Fitting a minibinder to the helical face of a GSKIP domain

A binder for this site has to satisfy two kinds of chemistry at once. The target's helices display aromatic and aliphatic side chains, which favor being covered, alongside charged and polar ones, which need either water or a suitable partner. The problem is to bury the first kind without stranding the second.

The target is a GSKIP domain-containing protein from Symbiodiniaceae, and the design is a helical minibinder of 65 residues. Nothing here is measured; all structures and outcomes are computed predictions.

Target sequence: MLEPRPLAEDLYHYKEHYQDMFHELEIIRAVPGEPTAHFRLVSRLPSRRTVEVLLSESAFHVQKDSQEESTLRDAKFESFEQLLSSLDGAEVFGTRLCDLVSQRLREDAGDAKSEADDADL

Starting binder: SFLDHVLRNLNEEQLENFLKGPIKRLPYADEEEKPILRYAIKKVEEQLKIVRRRRRRRRRRRRHQ

A model of the two together, with the target as the first chain:
């Protein structure tokens, strides 16, 4: 079994930790040892825009976009966060991120995660 | 931290547009939310300074190596 970058683990991480920032993330293909993975991302209301993305070590490459006048088709992003921000627009993304950060600070205080690893926050 | 990680992965335009939300909310936030918003504003402003300095230096050198 090859042990290159664990793209599947990256996708599960995004699905788990950013789930409130999208409607759905479906892993189409994520085979250990392959240099790429494929996933589908559906934005939240009001758009419900759907993109299909090829993930590699270097890029999130948008292959398909449900919007006909797509500015995202064939675009490459360096991070999942850049993709999300472009999908929804940076102001909506920023609001959702602040809400997520607030939620995590409350969970850290309430879940007995008493290791002070978030002193930066 | 989580916030630092996310912000490092945004470009300059996305950071500038991100900042608009917390600044608008701050005057109306309750006392529990205000520290969070101030912290987020501070972190975004710090990241913007970094990104802007890198872009200027990159143009001087053509490449960074």
């Amino acid at each position: 079994m090859l042990e290159p970058r664990p793209l599947a683990e990256d996708l599960y991480h995004y699905k788990e930790h950013y789930q409130d920032m999208f409607h759905e993330l479906e892993i189409i293909r994520a085979v250990p040892g392959e240099p790429t993975a494929h996933f589908r991302l559906v934005s939240r209301l009001p758009s419900r825009r759907t993109v299909e993305v090829l993930l590699s070590e270097s890029a999130f490459h948008v292959q398909k976009d449900s919007q006909e006048e797509s500015t995202l088709r064939d675009a490459k992003f360096e991070s999942f966060e850049q993709l999300l921000s472009s999908l929804d627009g940076a102001e909506v993304f920023g609001t959702r991120l602040c809400d997520l950060v607030s939620q995590r600070l409350r969970e850290d205080a309430g879940d007995a995660k008493s290791e002070a690893d978030d002193a930066d926050l | 931290s989580f916030l630092d990680h996310v912000l490092r992965n945004l470009n300059e335009e996305q950071l500038e547009n991100f900042l608009k939300g917390p600044i608008k909310r701050l005057p109306y936030a309750d006392e529990e939310e205000k520290p969070i918003l101030r912290y987020a504003i501070k972190k975004v402003e710090e990241q913007l300074k970094i990104v802007r300095r890198r872009r200027r230096r990159r143009r001087r050198r053509r490449r960074h190596q």

In the starting model, the binder's first helix lies against target Tyr18, Phe93, Leu97 and Val101. Its second runs past target Ala90, Gly94 and Cys98, and its third reaches target Ser102 and Leu105. Each mutant is built on the best design so far, called the reference, and compared with it.

Would arginine in place of binder Leu10 make predicted binding better or worse? Result: worse than the reference. Leu10 sits in the loop after the first helix, against target Glu81 and Phe93, and the mutant cannot be placed reliably on the target. Arginine might seem a good partner for the glutamate, but it probably brings a charge where the phenylalanine needs nonpolar cover.

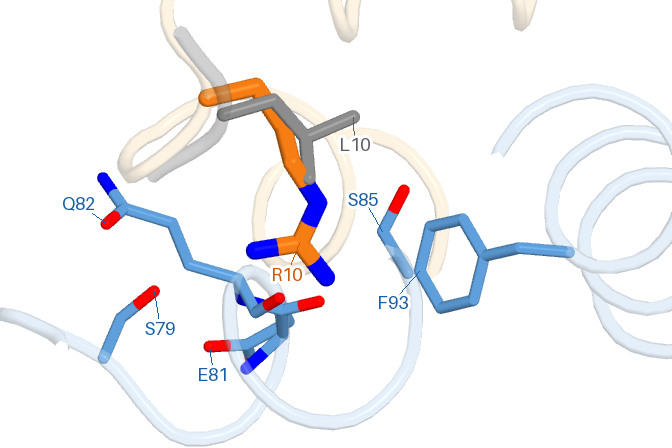
Arginine (new side chain, orange) in place of Leu10 (old, gray), overlaid on the reference pose, with target Ser79, Glu81, Gln82, Ser85 and Phe93 in blue. In every panel, a dashed line is a polar contact in that particular model; some don't hold up in repeat predictions, and the text doesn't count them.

What is the call on isoleucine in place of binder Tyr39: keep, cut or indifferent? Result: indifferent; predicted binding is flat. Neither residue makes a lasting target contact from this spot on the third helix. Binder Arg25 gains contact with target Cys98 while the first helix loses some packing. As with every tie, the reference stays unchanged.

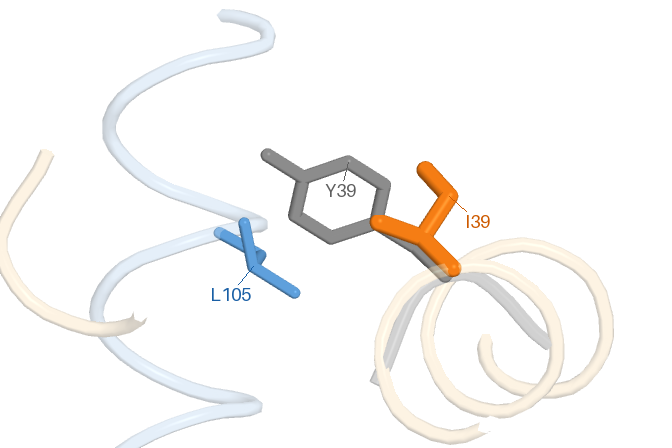
Isoleucine in place of Tyr39, with the old binder overlaid on the new pose, near target Leu105.

Up, down or flat: where does glycine in place of binder Ser1 send predicted binding? Result: flat. The serine at the tip of the chain only grazes target Asp120, and glycine has no consistent partner. The first helix again sheds some packing, while binder Asp30 and Ile36 pick up target Arg106. The terminal side chain appears to matter little.

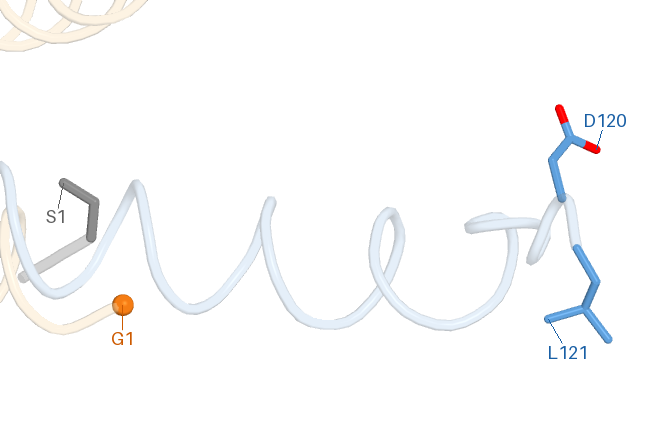
Glycine in place of Ser1, with target Asp120 and Leu121.

Is the mutant with serine in place of binder Asp4 predicted to bind worse? Result: no, it is equivalent. Asp4, on the first helix, brushes target Asp120, whereas serine holds no contact, and binder Ile36 slips off target Leu105. Separating two acids can relieve repulsion, but these probably meet too loosely for that to count.

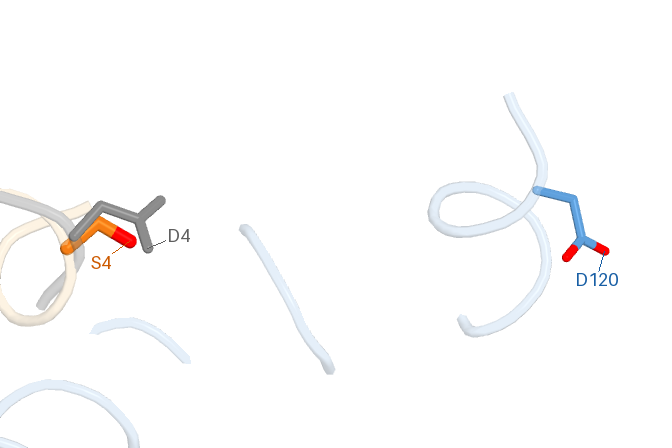
Serine in place of Asp4, with target Asp120.

Would alanine in place of binder Asn17 be expected to bind better or worse? Result: neither; about the same. Asn17 rests on target Ala90 from the second helix, and the shorter alanine scarcely reaches it. Binder Val6 also loses touch with target Glu81. Either these contacts are worth little or alanine's preference for helices makes up for them.

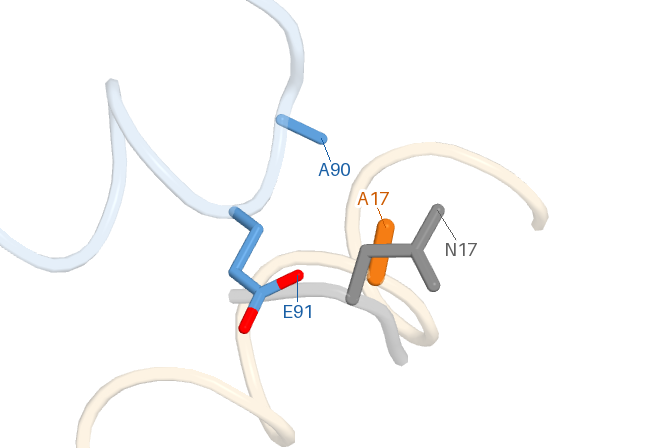
Alanine in place of Asn17, with target Ala90 and Glu91.

Keep, cut or indifferent: how does serine in place of binder His5 fare? Result: indifferent; modelled binding holds level. This first-helix histidine only skims target Glu81, and serine finds no regular partner. The binder shifts, forming a salt bridge from its Glu33 to target Arg106 as its Phe2 and Val6 lose some packing. The two arrangements seem comparably favorable.

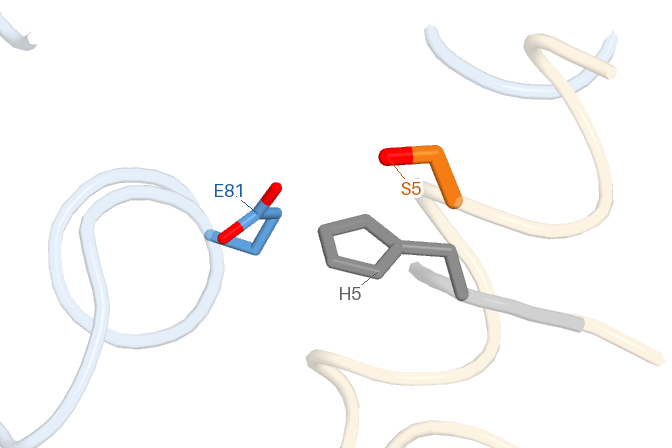
Serine in place of His5, with target Glu81.

Does lysine in place of binder Tyr39 move predicted binding up or down, or leave it flat? Result: flat. Like tyrosine and isoleucine, lysine makes no persistent contact here, although the target's tail is rich in acids. Binder Phe2 and Val6 again give up some packing. A tie among three such different side chains suggests that this position contributes little in the current design.

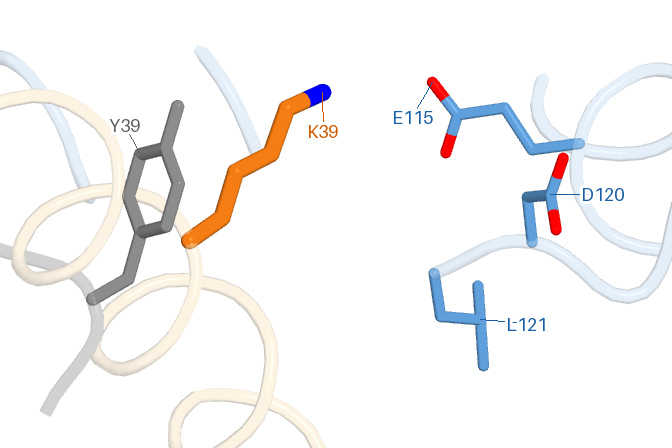
Lysine in place of Tyr39, with target Glu115, Asp120 and Leu121.

Is predicted binding worse with glutamine in place of binder Val6? Result: yes, it is worse. Val6 points from the first helix into a cluster of target Tyr18, Glu81, Phe93 and Leu97. With glutamine, the model finds no convincing way to dock the binder. A longer side chain ending in a polar amide probably suits this largely hydrophobic space poorly.

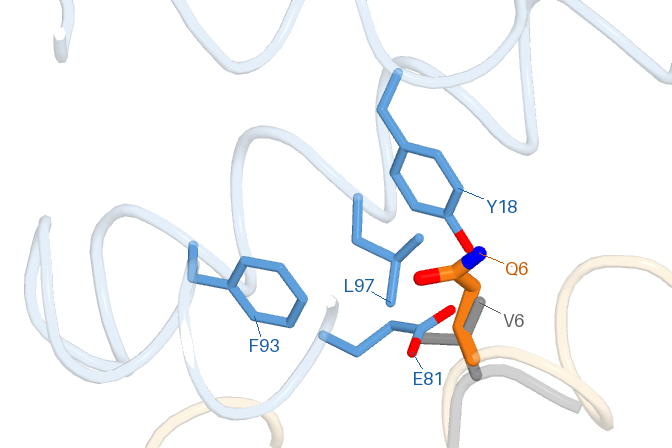
Glutamine in place of Val6, overlaid on the reference pose, with target Tyr18, Glu81, Phe93 and Leu97.

Would tyrosine in place of binder Val6 give better or worse computed binding? Result: worse than the reference. Where valine nestles against target Tyr18, Phe93 and Leu97, the tyrosine mutant has no dependable bound arrangement. Tyrosine and glutamine are both larger than valine and both carry a polar end, so either size or polarity could explain the two losses.

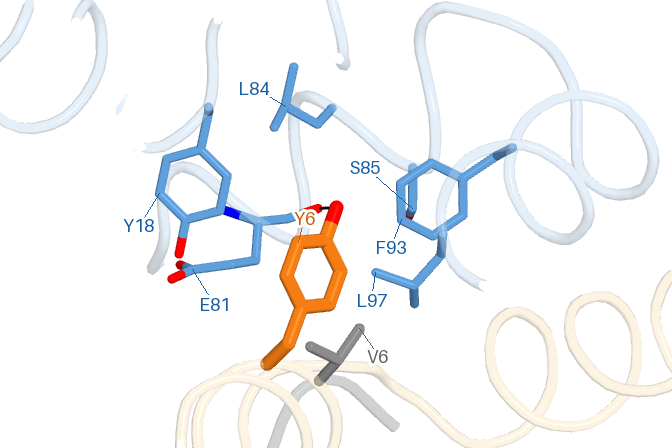
Tyrosine in place of Val6, with target Tyr18, Glu81, Leu84, Ser85, Phe93 and Leu97.

What is the verdict on glycine in place of binder Asn9: keep, cut or indifferent? Result: indifferent; predicted binding is flat. At the end of the first helix, Asn9 lies against target Ser79 and Glu81 and makes backbone hydrogen bonds to target Ser79 and Gln82. Glycine retains only the bond to Ser79. The first helix loses further packing, but binder Ile36 and Tyr39 gain target Arg106 and Leu105 respectively, which may compensate.

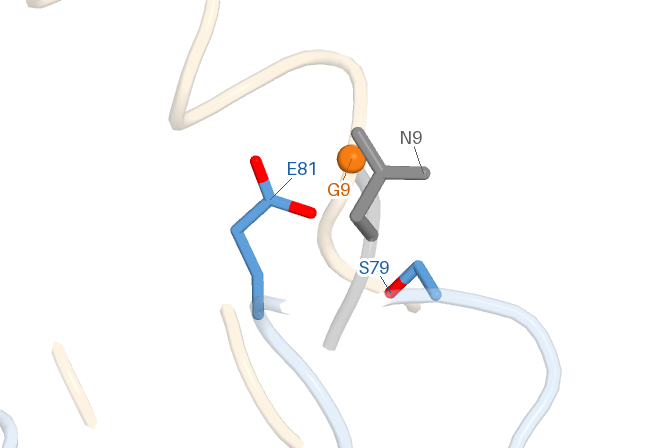
Glycine in place of Asn9, with target Ser79 and Glu81.

Up, down or flat: what does valine in place of binder Phe2 do to modelled binding? Result: down. From the start of the first helix, the phenylalanine spans target Tyr18, Leu97, Leu100 and Arg104. The valine mutant's position on the target is uncertain. Both residues are hydrophobic, so the loss likely reflects the reach and broad surface of the ring.

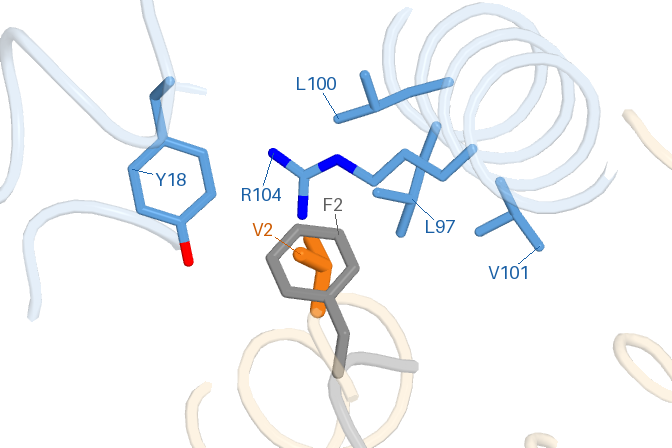
Valine in place of Phe2, with target Tyr18, Leu97, Leu100, Val101 and Arg104.

Is the mutant with tyrosine in place of binder His5 expected to bind worse? Result: no, it is equivalent. Histidine's glancing contact with target Glu81 gives way to packing and a hydrogen bond with target His13. The binder shifts, adding contacts along its second and third helices, but its Phe2 leaves target Tyr18 and Leu97 and its Val6 leaves target Glu81. The gains and losses appear to cancel.

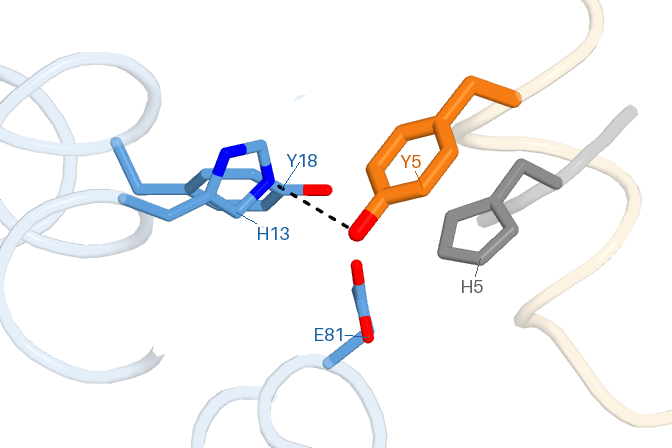
Tyrosine in place of His5, with target His13, Tyr18 and Glu81.

Would asparagine in place of binder Glu33 make predicted binding better or worse? Result: better than the reference. Glu33, on the third helix, has no stable target contact, and asparagine only lightly meets target Ser102 and Arg106. Elsewhere, binder Arg25 gains a hydrogen bond to target Thr95. The benefit may be indirect, since the local contacts hardly explain it. Asn33 is carried forward in the new reference.

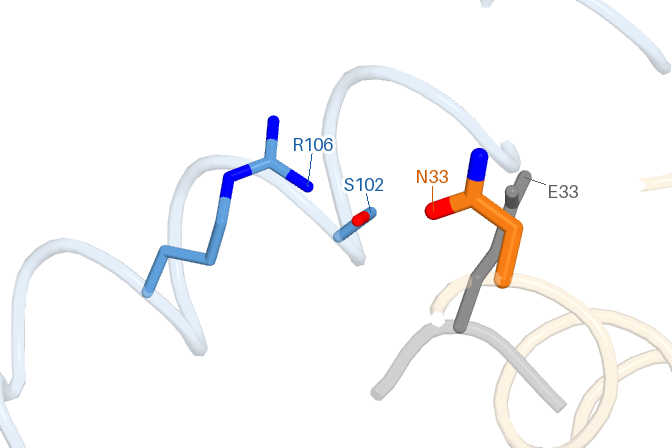
Asparagine in place of Glu33, with target Ser102 and Arg106.

With Asn33 present, is glycine in place of binder Asn9 a keep, a cut or indifferent? Result: cut; predicted binding worsens. Both backbone hydrogen bonds survive, but the side-chain packing against target Ser79 and Glu81 goes. Binder Phe2 and Leu3 lose target Leu97, and binder His5 loses a hydrogen bond that it makes to target Glu81 in this reference, while the other helices gain some contacts. These changes do not clearly explain why the substitution was tolerated earlier, but they show that a neutral result need not transfer between designs.

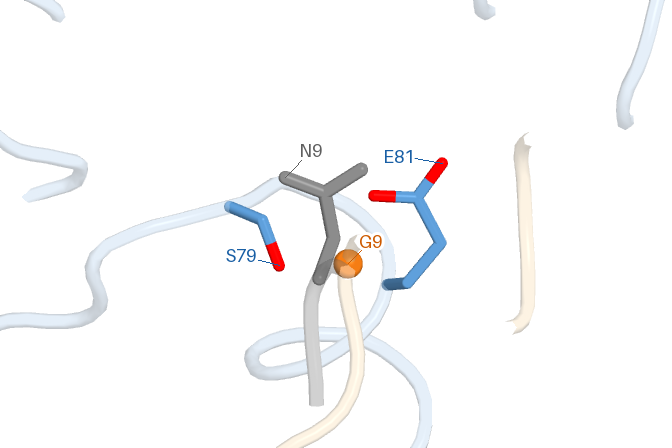
Glycine in place of Asn9 in the Asn33 design, with target Ser79 and Glu81.

Up, down or flat: how does alanine in place of binder Gly21 affect predicted binding? Result: up, by a large margin. Gly21, in the second helix, only just reaches target Glu91, whereas alanine settles against target Gly94 and Cys98. Binder Pro22 and Arg25 also close onto Cys98, and Arg25 hydrogen-bonds to the backbone of target Thr95, although the first helix loses some contact with target Leu97 and Glu81.

Because target Gly94 has no side chain, it plausibly leaves a hollow that a methyl group can fill. Alanine also favors a helix much more than glycine does, which may steady this stretch of the binder. Ala21 joins Asn33 in the reference.

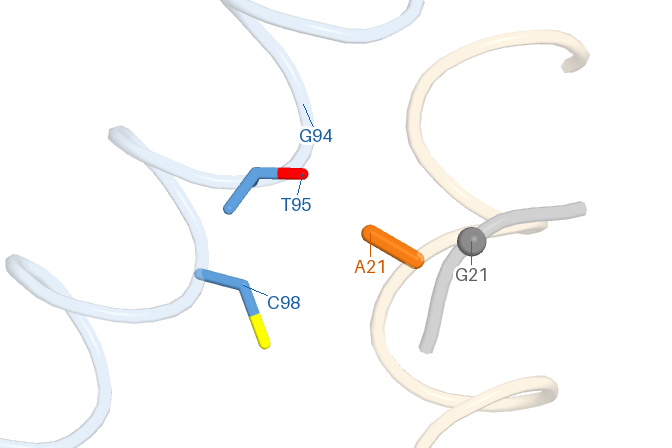
Alanine in place of Gly21, with the old binder overlaid on the new pose, near target Gly94, Thr95 and Cys98.

Is computed binding worse with tyrosine in place of binder Leu37? Result: yes, far worse. Leu37, on the third helix, sits just within reach of target Cys98 and Ser102. Tyrosine makes fuller contact with Cys98, so the contacts alone do not account for the drop. The ring may crowd the space between the helices, or its hydroxyl may lack a partner.

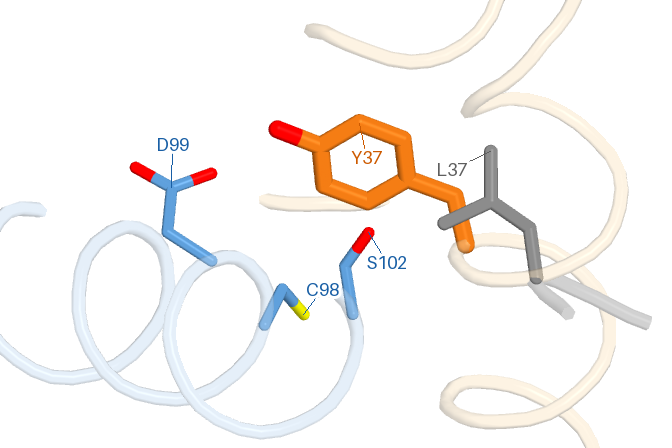
Tyrosine in place of Leu37, with target Cys98, Asp99 and Ser102.

Would phenylalanine in place of binder Leu37 be predicted to bind better or worse? Result: far worse than the reference. This ring also turns leucine's light touch into packing against target Cys98. Binder Arg25 loses Cys98 and binder Gln14 loses target Ser85, though binder Phe2 gains target Val101. Since phenylalanine has no hydroxyl, the bulk or rigid shape of the ring is the likelier problem in both mutants.

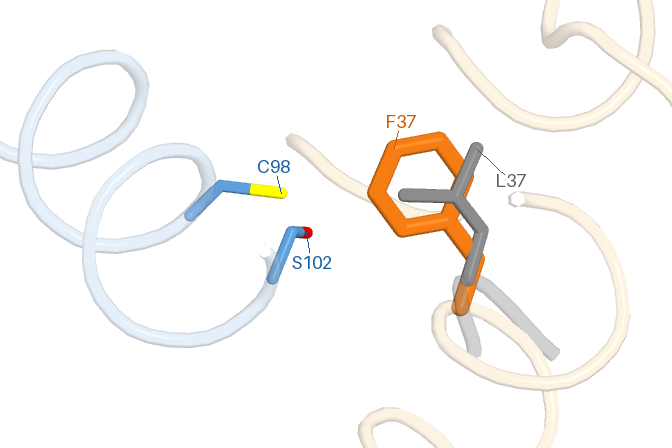
Phenylalanine in place of Leu37, with target Cys98 and Ser102.

The best design overall has alanine in place of Gly21 and asparagine in place of Glu33. It is predicted to bind far better than the starting binder, and its interface is modelled with confidence.

Final binder: SFLDHVLRNLNEEQLENFLKAPIKRLPYADEENKPILRYAIKKVEEQLKIVRRRRRRRRRRRRHQ

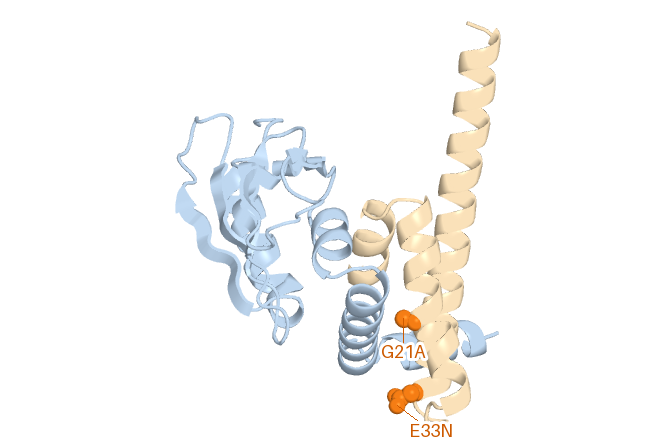
The final complex, with the target in pale blue, the binder in pale orange, and binder Ala21 and Asn33 as orange spheres.

The predictions favor a binder that covers the target's hydrophobic patch with well-fitted nonpolar side chains. That means a broad ring at binder position 2 against target Tyr18, Leu100 and Arg104, a compact valine at position 6 against target Tyr18 and Leu97, and leucine at position 10 over target Phe93. Opposite target Gly94 and Cys98, they strongly favor alanine over glycine at position 21. Binder Leu3, Phe18, Pro22 and Ile36 extend the packing, Gln14 hydrogen-bonds to target Gln82, and Arg25 pairs with target Asp99, although none of these is tested by substitution.

Around that core, the predictions prefer asparagine to glutamate at binder position 33 and, once it is present, asparagine to glycine at position 9. Positions 1, 4, 5, 17 and 39 tolerate the substitutions tried in the starting design. What the predictions advise against is arginine at position 10, a larger side chain with a polar end at position 6, shrinking the ring at position 2 to valine, and an aromatic ring at position 37, where leucine's light contact is favored over a bulkier one.